Client: The surface our binder covers is a patch where a strand, its neighbouring loops and a helix meet, mixing charged residues with greasy ones and prolines. It belongs to a VOC family protein from Streptomyces, and the sequence we have may be one domain of it. The binder is a 71-residue minibinder: a loop at the start, then helices. I want to go through the edits in turn, each made on the best design so far.

Target: MSILKTYARLYADSVEQALPLLQQLTGSAEPDLRFTDGEVELVGIGDFLLFAGPPEERAKHMHASATVVVADLDDLTETLIAGGAVITEAATPAPTGRYLYARHVGGPEVEYVEWTPDLVQRIISQ
Starting binder: DERELYLDLDEDPDFPVLFELYDLYQEVKEQIRERARRTGDEERAAIELRRAAREYEAAARAYLEFARRNR

Co-folded model of the target and the binder:
Amino acid sequence: MSILKTYARLYADSVEQALPLLQQLTGSAEPDLRFTDGEVELVGIGDFLLFAGPPEERAKHMHASATVVVADLDDLTETLIAGGAVITEAATPAPTGRYLYARHVGGPEVEYVEWTPDLVQRIISQ
Amino acid sequence: DERELYLDLDEDPDFPVLFELYDLYQEVKEQIRERARRTGDEERAAIELRRAAREYEAAARAYLEFARRNR
Repeated sequence: MSILKTYARLYADSVEQALPLLQQLTGSAEPDLRFTDGEVELVGIGDFLLFAGPPEERAKHMHASATVVVADLDDLTETLIAGGAVITEAATPAPTGRYLYARHVGGPEVEYVEWTPDLVQRIISQ
Repeated sequence: DERELYLDLDEDPDFPVLFELYDLYQEVKEQIRERARRTGDEERAAIELRRAAREYEAAARAYLEFARRNR
């Protein structure tokens, strides 16, 4: 399986402000994942990925429609290119593993993330 | 306490080491692939990539066993 999880991306000033409603909507008492990237906190809960922080910092993340976790970015890249997508940001290290951005035919941009095996085991394979 | 049960990578003591092993493994893969592009030796690259994957898995497992024993 190439896609492990898909997140809809949400943006807010703070986790405290946004998280309670997301907990109610998803029925999840707790996020599956939290970490900080610079001044932005990222929180995964249900199928949402919340980017919380100062407006200028979180805006850097708003160009993508979704974050899609995949088993293997190298395999995914081959599929994307064969399908006519364009890699707009090449695979880059991140706190969770590595990510890339691709623009699909028609214009939408998506972040594709490969998590380290440890994270896959702890979050997906529980 | 239930509020502390979710995975917080900023506070996970093993995460920095596991990520460093992962990052090194990605660099080794790129070196193998670059060499294959220069030499055309794809059969050799496949062997080396499988070995690199096994070595990475073994290193991560060994670290976790050591860390848990000494925590």

Consultant: One caution first. The structures and the binding effects discussed here are all computed; none has been measured. Whether any of these designs binds in reality is unknown.

Client: The first candidate is Y56F. Y56 is on the binder's second helix and rests against the target's P117. Is binding lost with Y56F?

Consultant: Yes, binding is predicted to decline, so the starting design remains the running best. The model gives no placement of F56 reliable enough to read contacts from. The swap removes only a hydroxyl, and the contacts don't tell us why that matters.

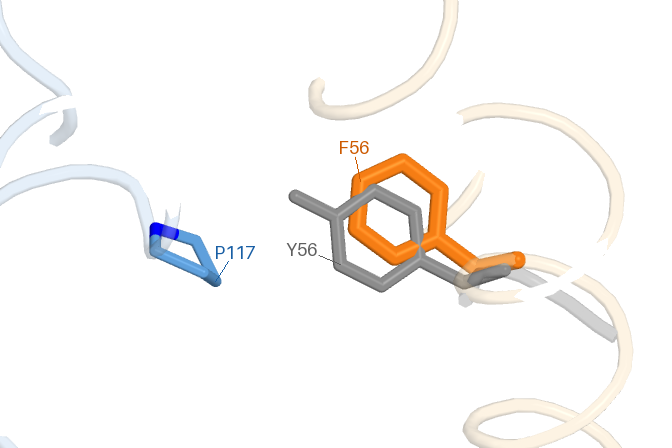
Y56F laid onto the earlier design's pose, with the old side chain gray, the new one orange and the target's P117 blue. Dashes in these pictures mark polar contacts in a single prediction; the text follows the consensus of the predictions, so the two can differ.

Client: Next is L5K, in the binder's opening loop. L5 has no steady contact with the target. Would swapping the running best for the L5K variant improve our hit?

Consultant: No, it's a lateral change by prediction, and it isn't carried forward. K5 only grazes the target's R122, while the binder's D10 picks up contact with T36. Lysine and R122 are both positive, so little attraction would be expected there.

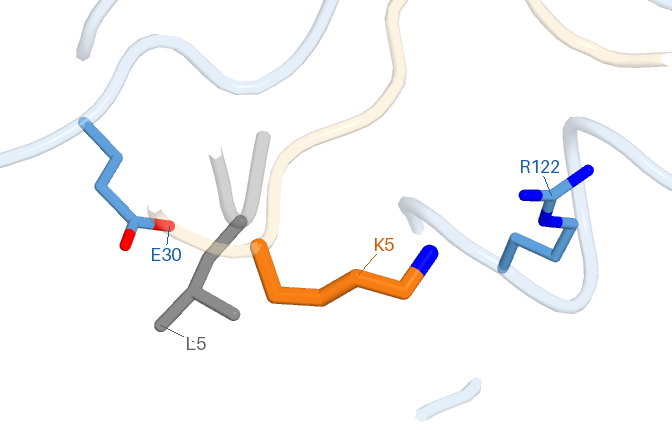
L5K beside the target's E30 and R122.

Client: Now three swaps together: D8S, D12S and F15I. D8 forms a salt bridge with the target's R34, D12 forms one with R122, and F15, at the start of the first helix, sits against P95. Would you keep this variant or drop it?

Consultant: Drop it; predicted binding suffers, and the running best is unchanged. None of the three new side chains is placed with confidence. Serine has no charge to offer an arginine, which may be part of the cause, but the trial can't divide the blame among the three.

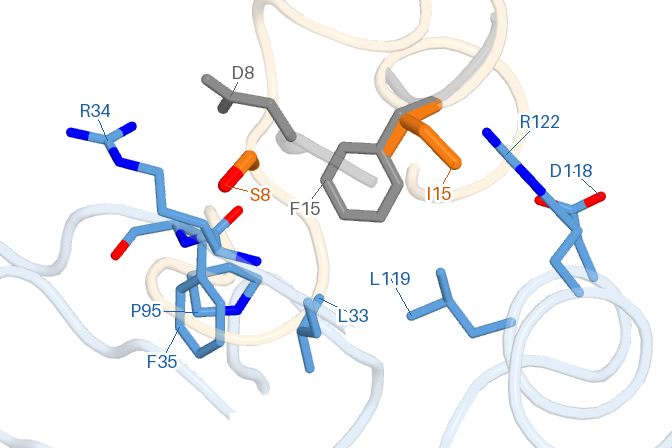
D8S and F15I laid onto the earlier design's pose, near the target's L33, R34, F35, P95, D118, L119 and R122.

Client: The next candidate is Y22R, on the first helix. Y22 lies against the target's G97, R98, T116 and P117, and hydrogen-bonds to R98 and E114. After this swap, is the binding to the target going down?

Consultant: No, it's predicted to stay level, so the swap isn't adopted. The binder settles differently: R22 forms a salt bridge with the target's D37 and touches Y99. In the same move, D8 and D10 lose their salt bridges with R34, and D12 loses its own with R122. The new charge pairing may simply be offset by those losses.

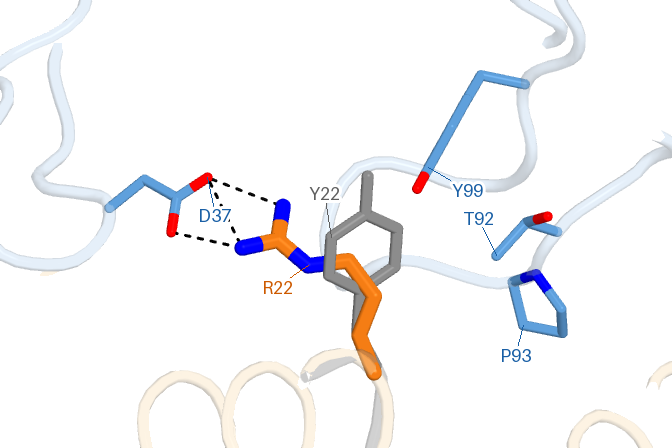
Y22R, with the old binder laid onto the new pose, near the target's D37, T92, P93 and Y99.

Client: D10M, then. D10 is in the loop, where it makes a salt bridge with the target's R34, touches F35, and hydrogen-bonds to T36, including its backbone. How would you classify the effect of D10M on binding: increased, decreased or unchanged?

Consultant: Decreased, by prediction, and D10 stays. M10 has no trustworthy placement in the model. Methionine has no charge to pair with R34 and can't replace the carboxylate's hydrogen bonds, which is a likely reason for the drop.

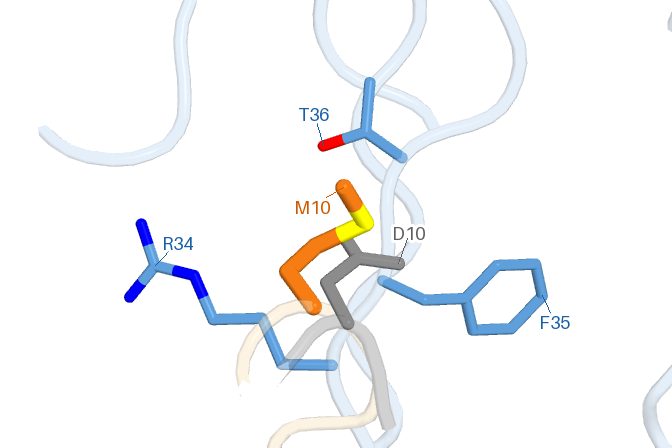
D10M beside the target's R34, F35 and T36.

Client: The next candidate pairs L5P with Y6K. L5 still has no steady contact, and Y6 rests on the target's P31 and R34. I only have budget for variants that improve binding. Does this one qualify?

Consultant: It qualifies; modelled binding goes up, and the pair becomes the running best. P5 now covers P31 and R34. K6 lies against D32, and its backbone hydrogen-bonds to the backbone of P31. Lysine beside an aspartate is a sensible charge match, though the two swaps came together and neither can claim the gain alone.

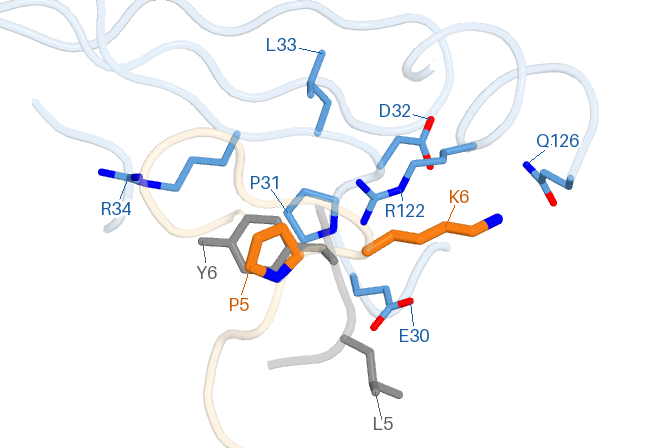
L5P and Y6K near the target's E30, P31, D32, L33, R34, R122 and Q126.

Client: On that new running best, L7A. L7's backbone hydrogen-bonds to the backbones of the target's D32 and R34, and its side chain reaches L33, L119, R122 and I123. Is binding lost with L7A?

Consultant: No, it's gained, according to the prediction, and L7A is carried forward. A7 keeps both backbone hydrogen bonds but touches only I123 with its side chain. Nearby, P5 reaches L33, and K6 gains a salt bridge and a backbone hydrogen bond with D32. Perhaps the smaller side chain lets its neighbours settle better, enough to repay the lost greasy contact.

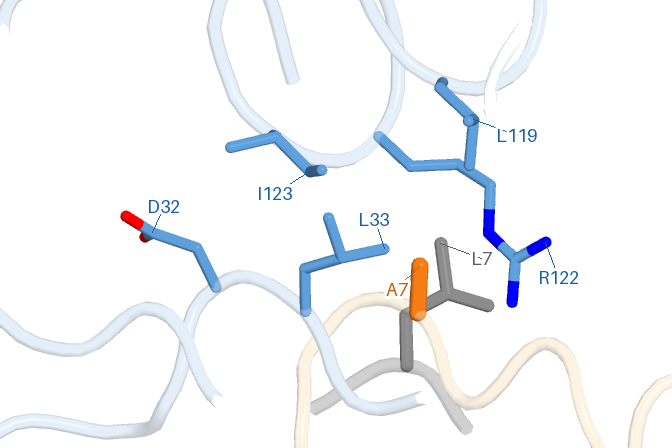
L7A beside the target's D32, L33, L119, R122 and I123.

Client: Two swaps now: Y22K and Y56W. Y22 still sits by G97, R98, T116 and P117, with hydrogen bonds to R98 and E114, and Y56 is against P117. Would swapping the running best for this variant improve our hit?

Consultant: No, a large setback in the prediction, and both tyrosines stay. The binder moves on the target. K22 forms a salt bridge with D37 and touches A94 and Y99, while W56 covers P93, A94 and P95. D12 loses its salt bridge with R122. That loss may contribute, but the new contacts look reasonable and don't explain so large a drop.

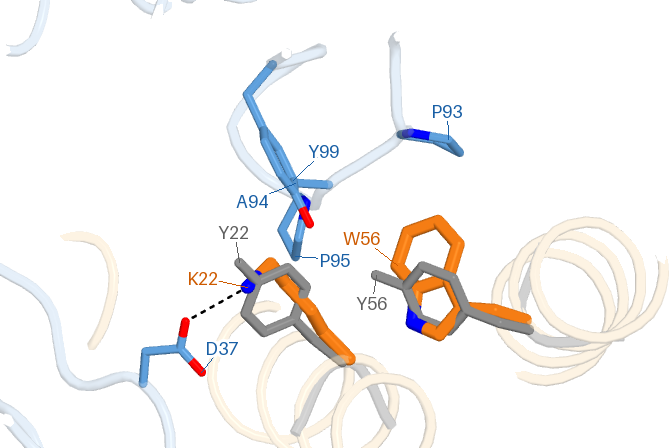
Y22K and Y56W, with the old binder laid onto the new pose, near the target's D37, P93, A94, P95 and Y99.

Client: L64R is next, on the second helix. L64 is just within reach of the target's D118. Would you keep the L64R variant or drop it?

Consultant: Drop it; binding is predicted to suffer badly, and L64 remains. R64 does form a salt bridge with D118, but it also comes close to the target's R122. Two positive charges near each other would repel, which may outweigh the new pairing. The binder's L18 also loses its contact with D118, and Y22 its hydrogen bond to R98.

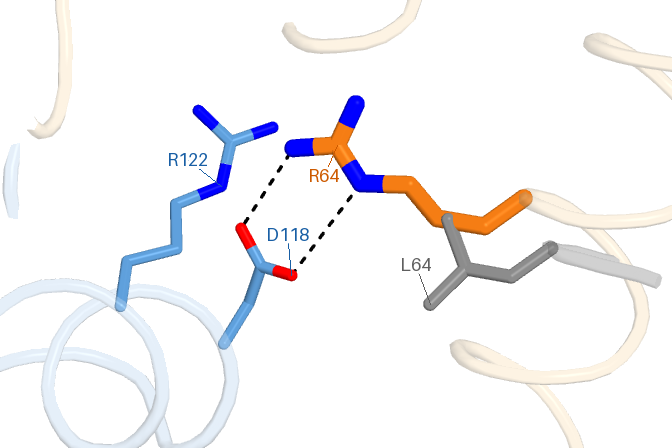
L64R beside the target's D118 and R122.

Client: Y56F comes up again, this time on the current running best. Y56 is against P117, as before. After the swap, is the binding to the target going down?

Consultant: Yes, it's predicted to go down, and Y56 stays. F56 keeps the contact with P117, so the missing hydroxyl is the only chemical difference. The tyrosine shows no hydrogen bond to the target, however, so the contacts leave the decline unexplained.

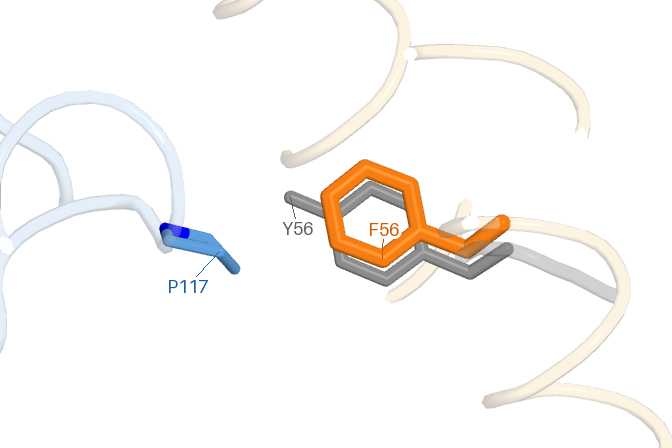
Y56F beside the target's P117.

Client: Three together: L9A, F15I and Y22M. L9 lies against L33, F35, P95, T96 and L119, with a backbone hydrogen bond to R34's backbone. F15 touches P95. Y22 has its contacts with G97, R98, T116 and P117 and its hydrogen bonds to R98 and E114. Increased, decreased or unchanged?

Consultant: Decreased, and by a wide margin in the prediction; the running best holds. No replacement is confidently placed. All three swaps give up bulk or an aromatic ring, so lost greasy contact is a plausible cause, but their shares can't be separated.

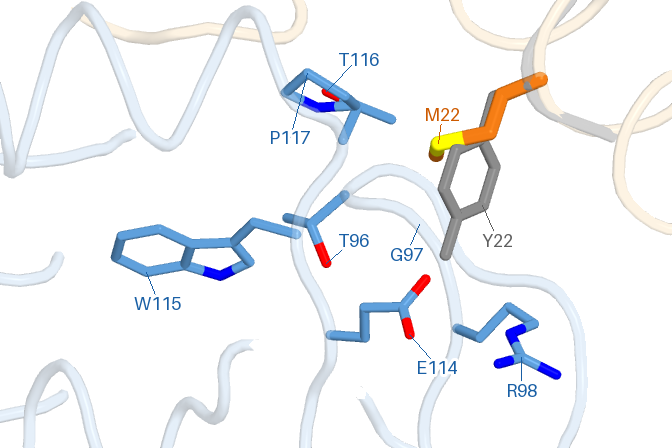
Y22M laid onto the earlier design's pose, near the target's T96, G97, R98, E114, W115, T116 and P117.

Client: R3L, near the start of the binder. R3 brushes the target's Q23 and P31. With budget only for improvements, does it qualify?

Consultant: It doesn't; predicted binding is flat, and R3 is retained. L3 makes fuller contact with the target's L19, P31 and R34, and D8 regains a salt bridge with R34. The extra contacts don't turn into a predicted gain, and nothing in the model shows why.

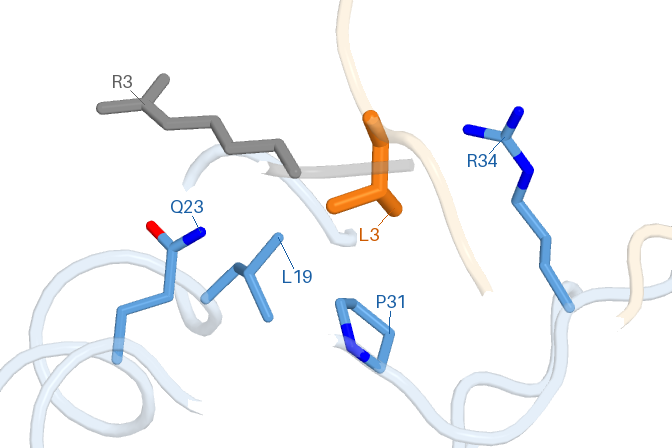
R3L beside the target's L19, Q23, P31 and R34.

Client: P5E with A7L. P5 covers P31, L33 and R34. A7 touches I123 and holds backbone hydrogen bonds to D32 and R34. Is binding lost with this pair?

Consultant: Yes, the prediction shows a steep decline, and P5 and A7 stay. E5 hardly meets P31. L7 regains L33 and R122 beside I123 but keeps only the backbone bond to R34. K6 turns to a salt bridge with E30 and gives up its backbone hydrogen bonds to P31 and D32. That lost backbone pairing is a likely factor, though the two swaps can't be told apart.

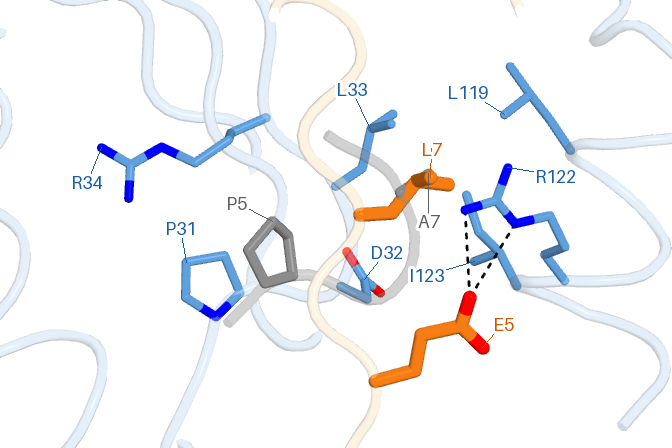
P5E and A7L near the target's P31, D32, L33, R34, L119, R122 and I123.

Client: Another three: E4R, Q26R and A53M. E4 only skims E30 and P31. Q26, on the first helix, hydrogen-bonds to R98 and E114 and rests on R98. A53, on the second helix, has no steady contact. Would this variant improve our hit?

Consultant: Yes, an improvement by prediction, and all three swaps join the running best. The binder shifts. R26 forms a salt bridge with the target's D37, M53 reaches P93, and R4 still only skims E30 and P31. D8 has its salt bridge with R34, and F15 now touches F35 and T96. The opposite charges of R26 and D37 probably help, but no single swap is isolated.

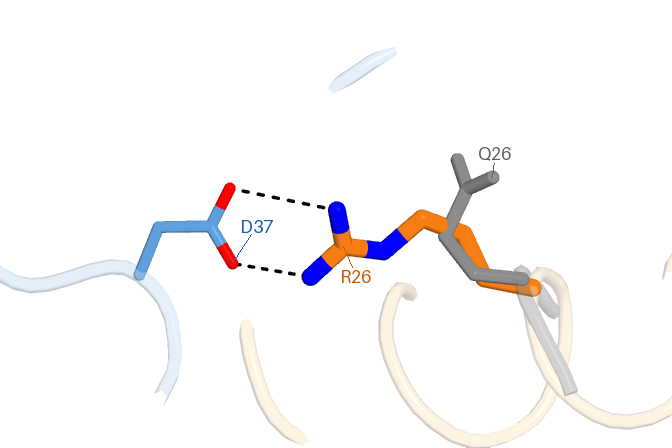
Q26R, with the old binder laid onto the new pose, near the target's D37.

Client: On that design, R3L, Y56F and L64R together. R3 grazes P31, Y56 now sits against P93, and L64 has no steady contact. Keep it or drop it?

Consultant: Drop it; binding is predicted to suffer heavily, and the running best stays. L3 rests on the target's L19, F56 covers P93 and A94, and R64 comes only within reach of P95. K6 loses its backbone hydrogen bond to D32, which may matter, but the three swaps share the result.

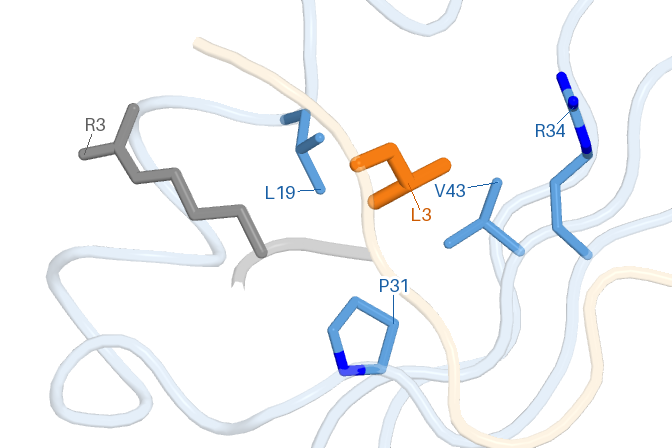
R3L, with the old binder laid onto the new pose, near the target's L19, P31, R34 and V43.

Client: R54E, Y56F and L64R. Neither R54 nor L64 has steady contact, and Y56 is on P93. After these swaps, is the binding to the target going down?

Consultant: Yes, the model expects it to go down, so none is adopted. E54 still meets nothing. F56 touches P93 and A94, and R64 hydrogen-bonds to the backbone of P95. Meanwhile D8 loses its salt bridge with R34, and L9 its contact with L119. Those losses may outweigh the gains, with no one swap to blame.

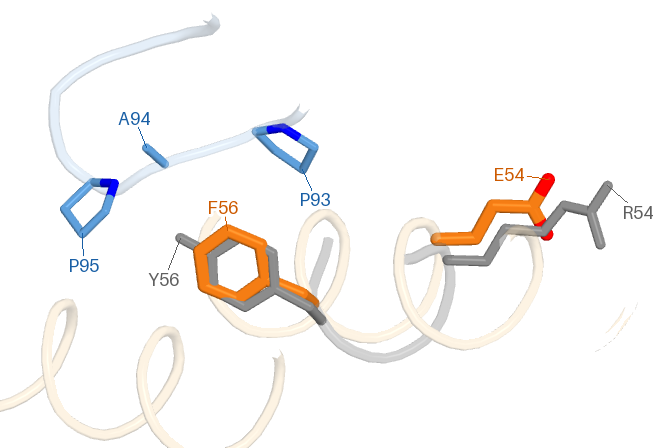
R54E and Y56F near the target's P93, A94 and P95.

Client: F15M, alone. F15 now lies against F35, P95 and T96. How do you classify it: increased, decreased or unchanged?

Consultant: Decreased, by prediction, and F15 stays. M15 only skims P95. D8 loses its salt bridge with R34, L9 its contact with L119, and D10 its contact with T36. Methionine lacks the broad, flat ring of phenylalanine, which probably explains the thinner contact.

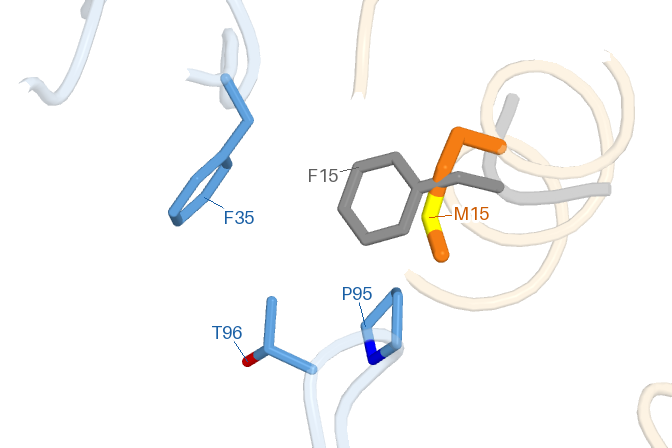
F15M beside the target's F35, P95 and T96.

Client: Y56F with L64R, without other swaps. Y56 is on P93, and L64 has no steady contact. Does it qualify for a budget that covers only improvements?

Consultant: It doesn't; predicted binding goes down, and the running best is kept. F56 touches P93 and A94, and R64 hydrogen-bonds to P95's backbone. Again D8 loses its salt bridge with R34 and L9 its contact with L119, and F15 lets go of T96. The new contacts probably don't repay those losses.

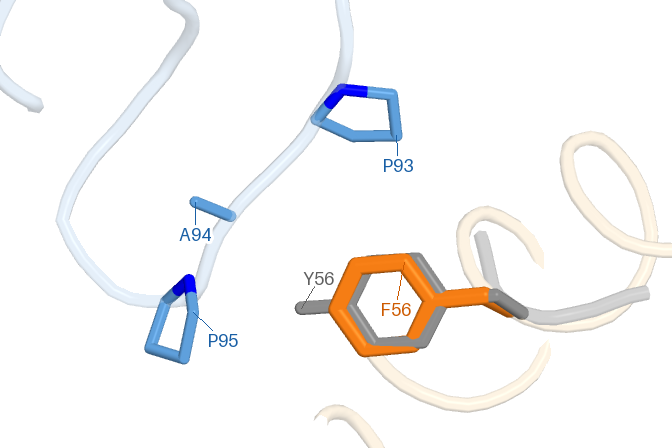
Y56F beside the target's P93, A94 and P95.

Client: Which design comes out on top overall?

Consultant: The one carrying L5P, Y6K, L7A, E4R, Q26R and A53M. It is predicted to bind far better than the starting design, with a confidently modelled interface.

Final binder: DERRPKADLDEDPDFPVLFELYDLYREVKEQIRERARRTGDEERAAIELRRAMREYEAAARAYLEFARRNR

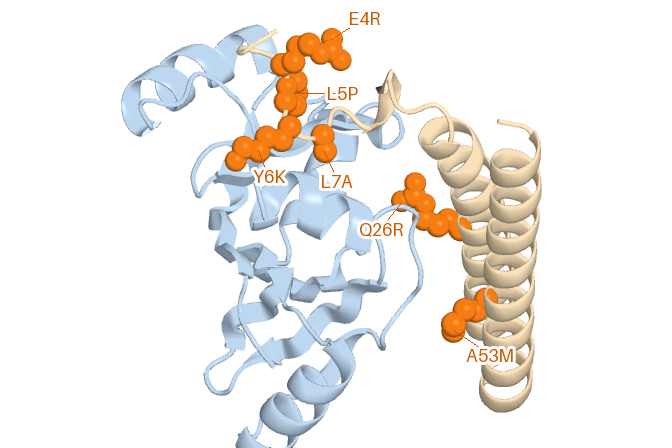
The whole final complex, with the target pale blue, the binder pale orange and the side chains that differ from the start shown as orange spheres.

Client: What does this target want from a binder?

Consultant: The predictions favor an opening loop that pairs its backbone with the target's strand from D32 to R34. A7 and L9 do this in the final model, with K6 bonding to P31 and D32. Position 7 favors a small side chain: alanine gained on its own, and the return to leucine fell, though alongside P5E. Position 6 suits a lysine facing D32, and position 5 a proline against P31 and R34, but those two arrived together. Lysine at position 5 was neutral, and glutamate there sat in a pair that fell sharply.

Client: And the charged and greasy positions?

Consultant: Keep an acid at position 10 for R34 and T36; losing it alone was costly. D8 and D12 face R34 and R122, but were only removed together with F15I, so their case is weaker. Position 15 favors phenylalanine against F35, P95 and T96, since methionine alone did worse. L9 is best left greasy, though L9A was only tried in a group.

Client: And on the helices?

Consultant: Arginine at position 26 suits D37, and methionine at position 53 suits P93, with the doubt that they came with each other and E4R. Keep tyrosine at position 56: phenylalanine alone was worse on two different backgrounds, for reasons the contacts don't reveal. At position 22, arginine was level on the starting design, while lysine and methionine appeared only in groups that fell, so tyrosine is the safer choice. Avoid arginine at position 64, near R122; alone it was strongly unfavorable. Above all, a new contact is not a gain in itself: several swaps added one and still lost ground in the predictions when contacts elsewhere gave way.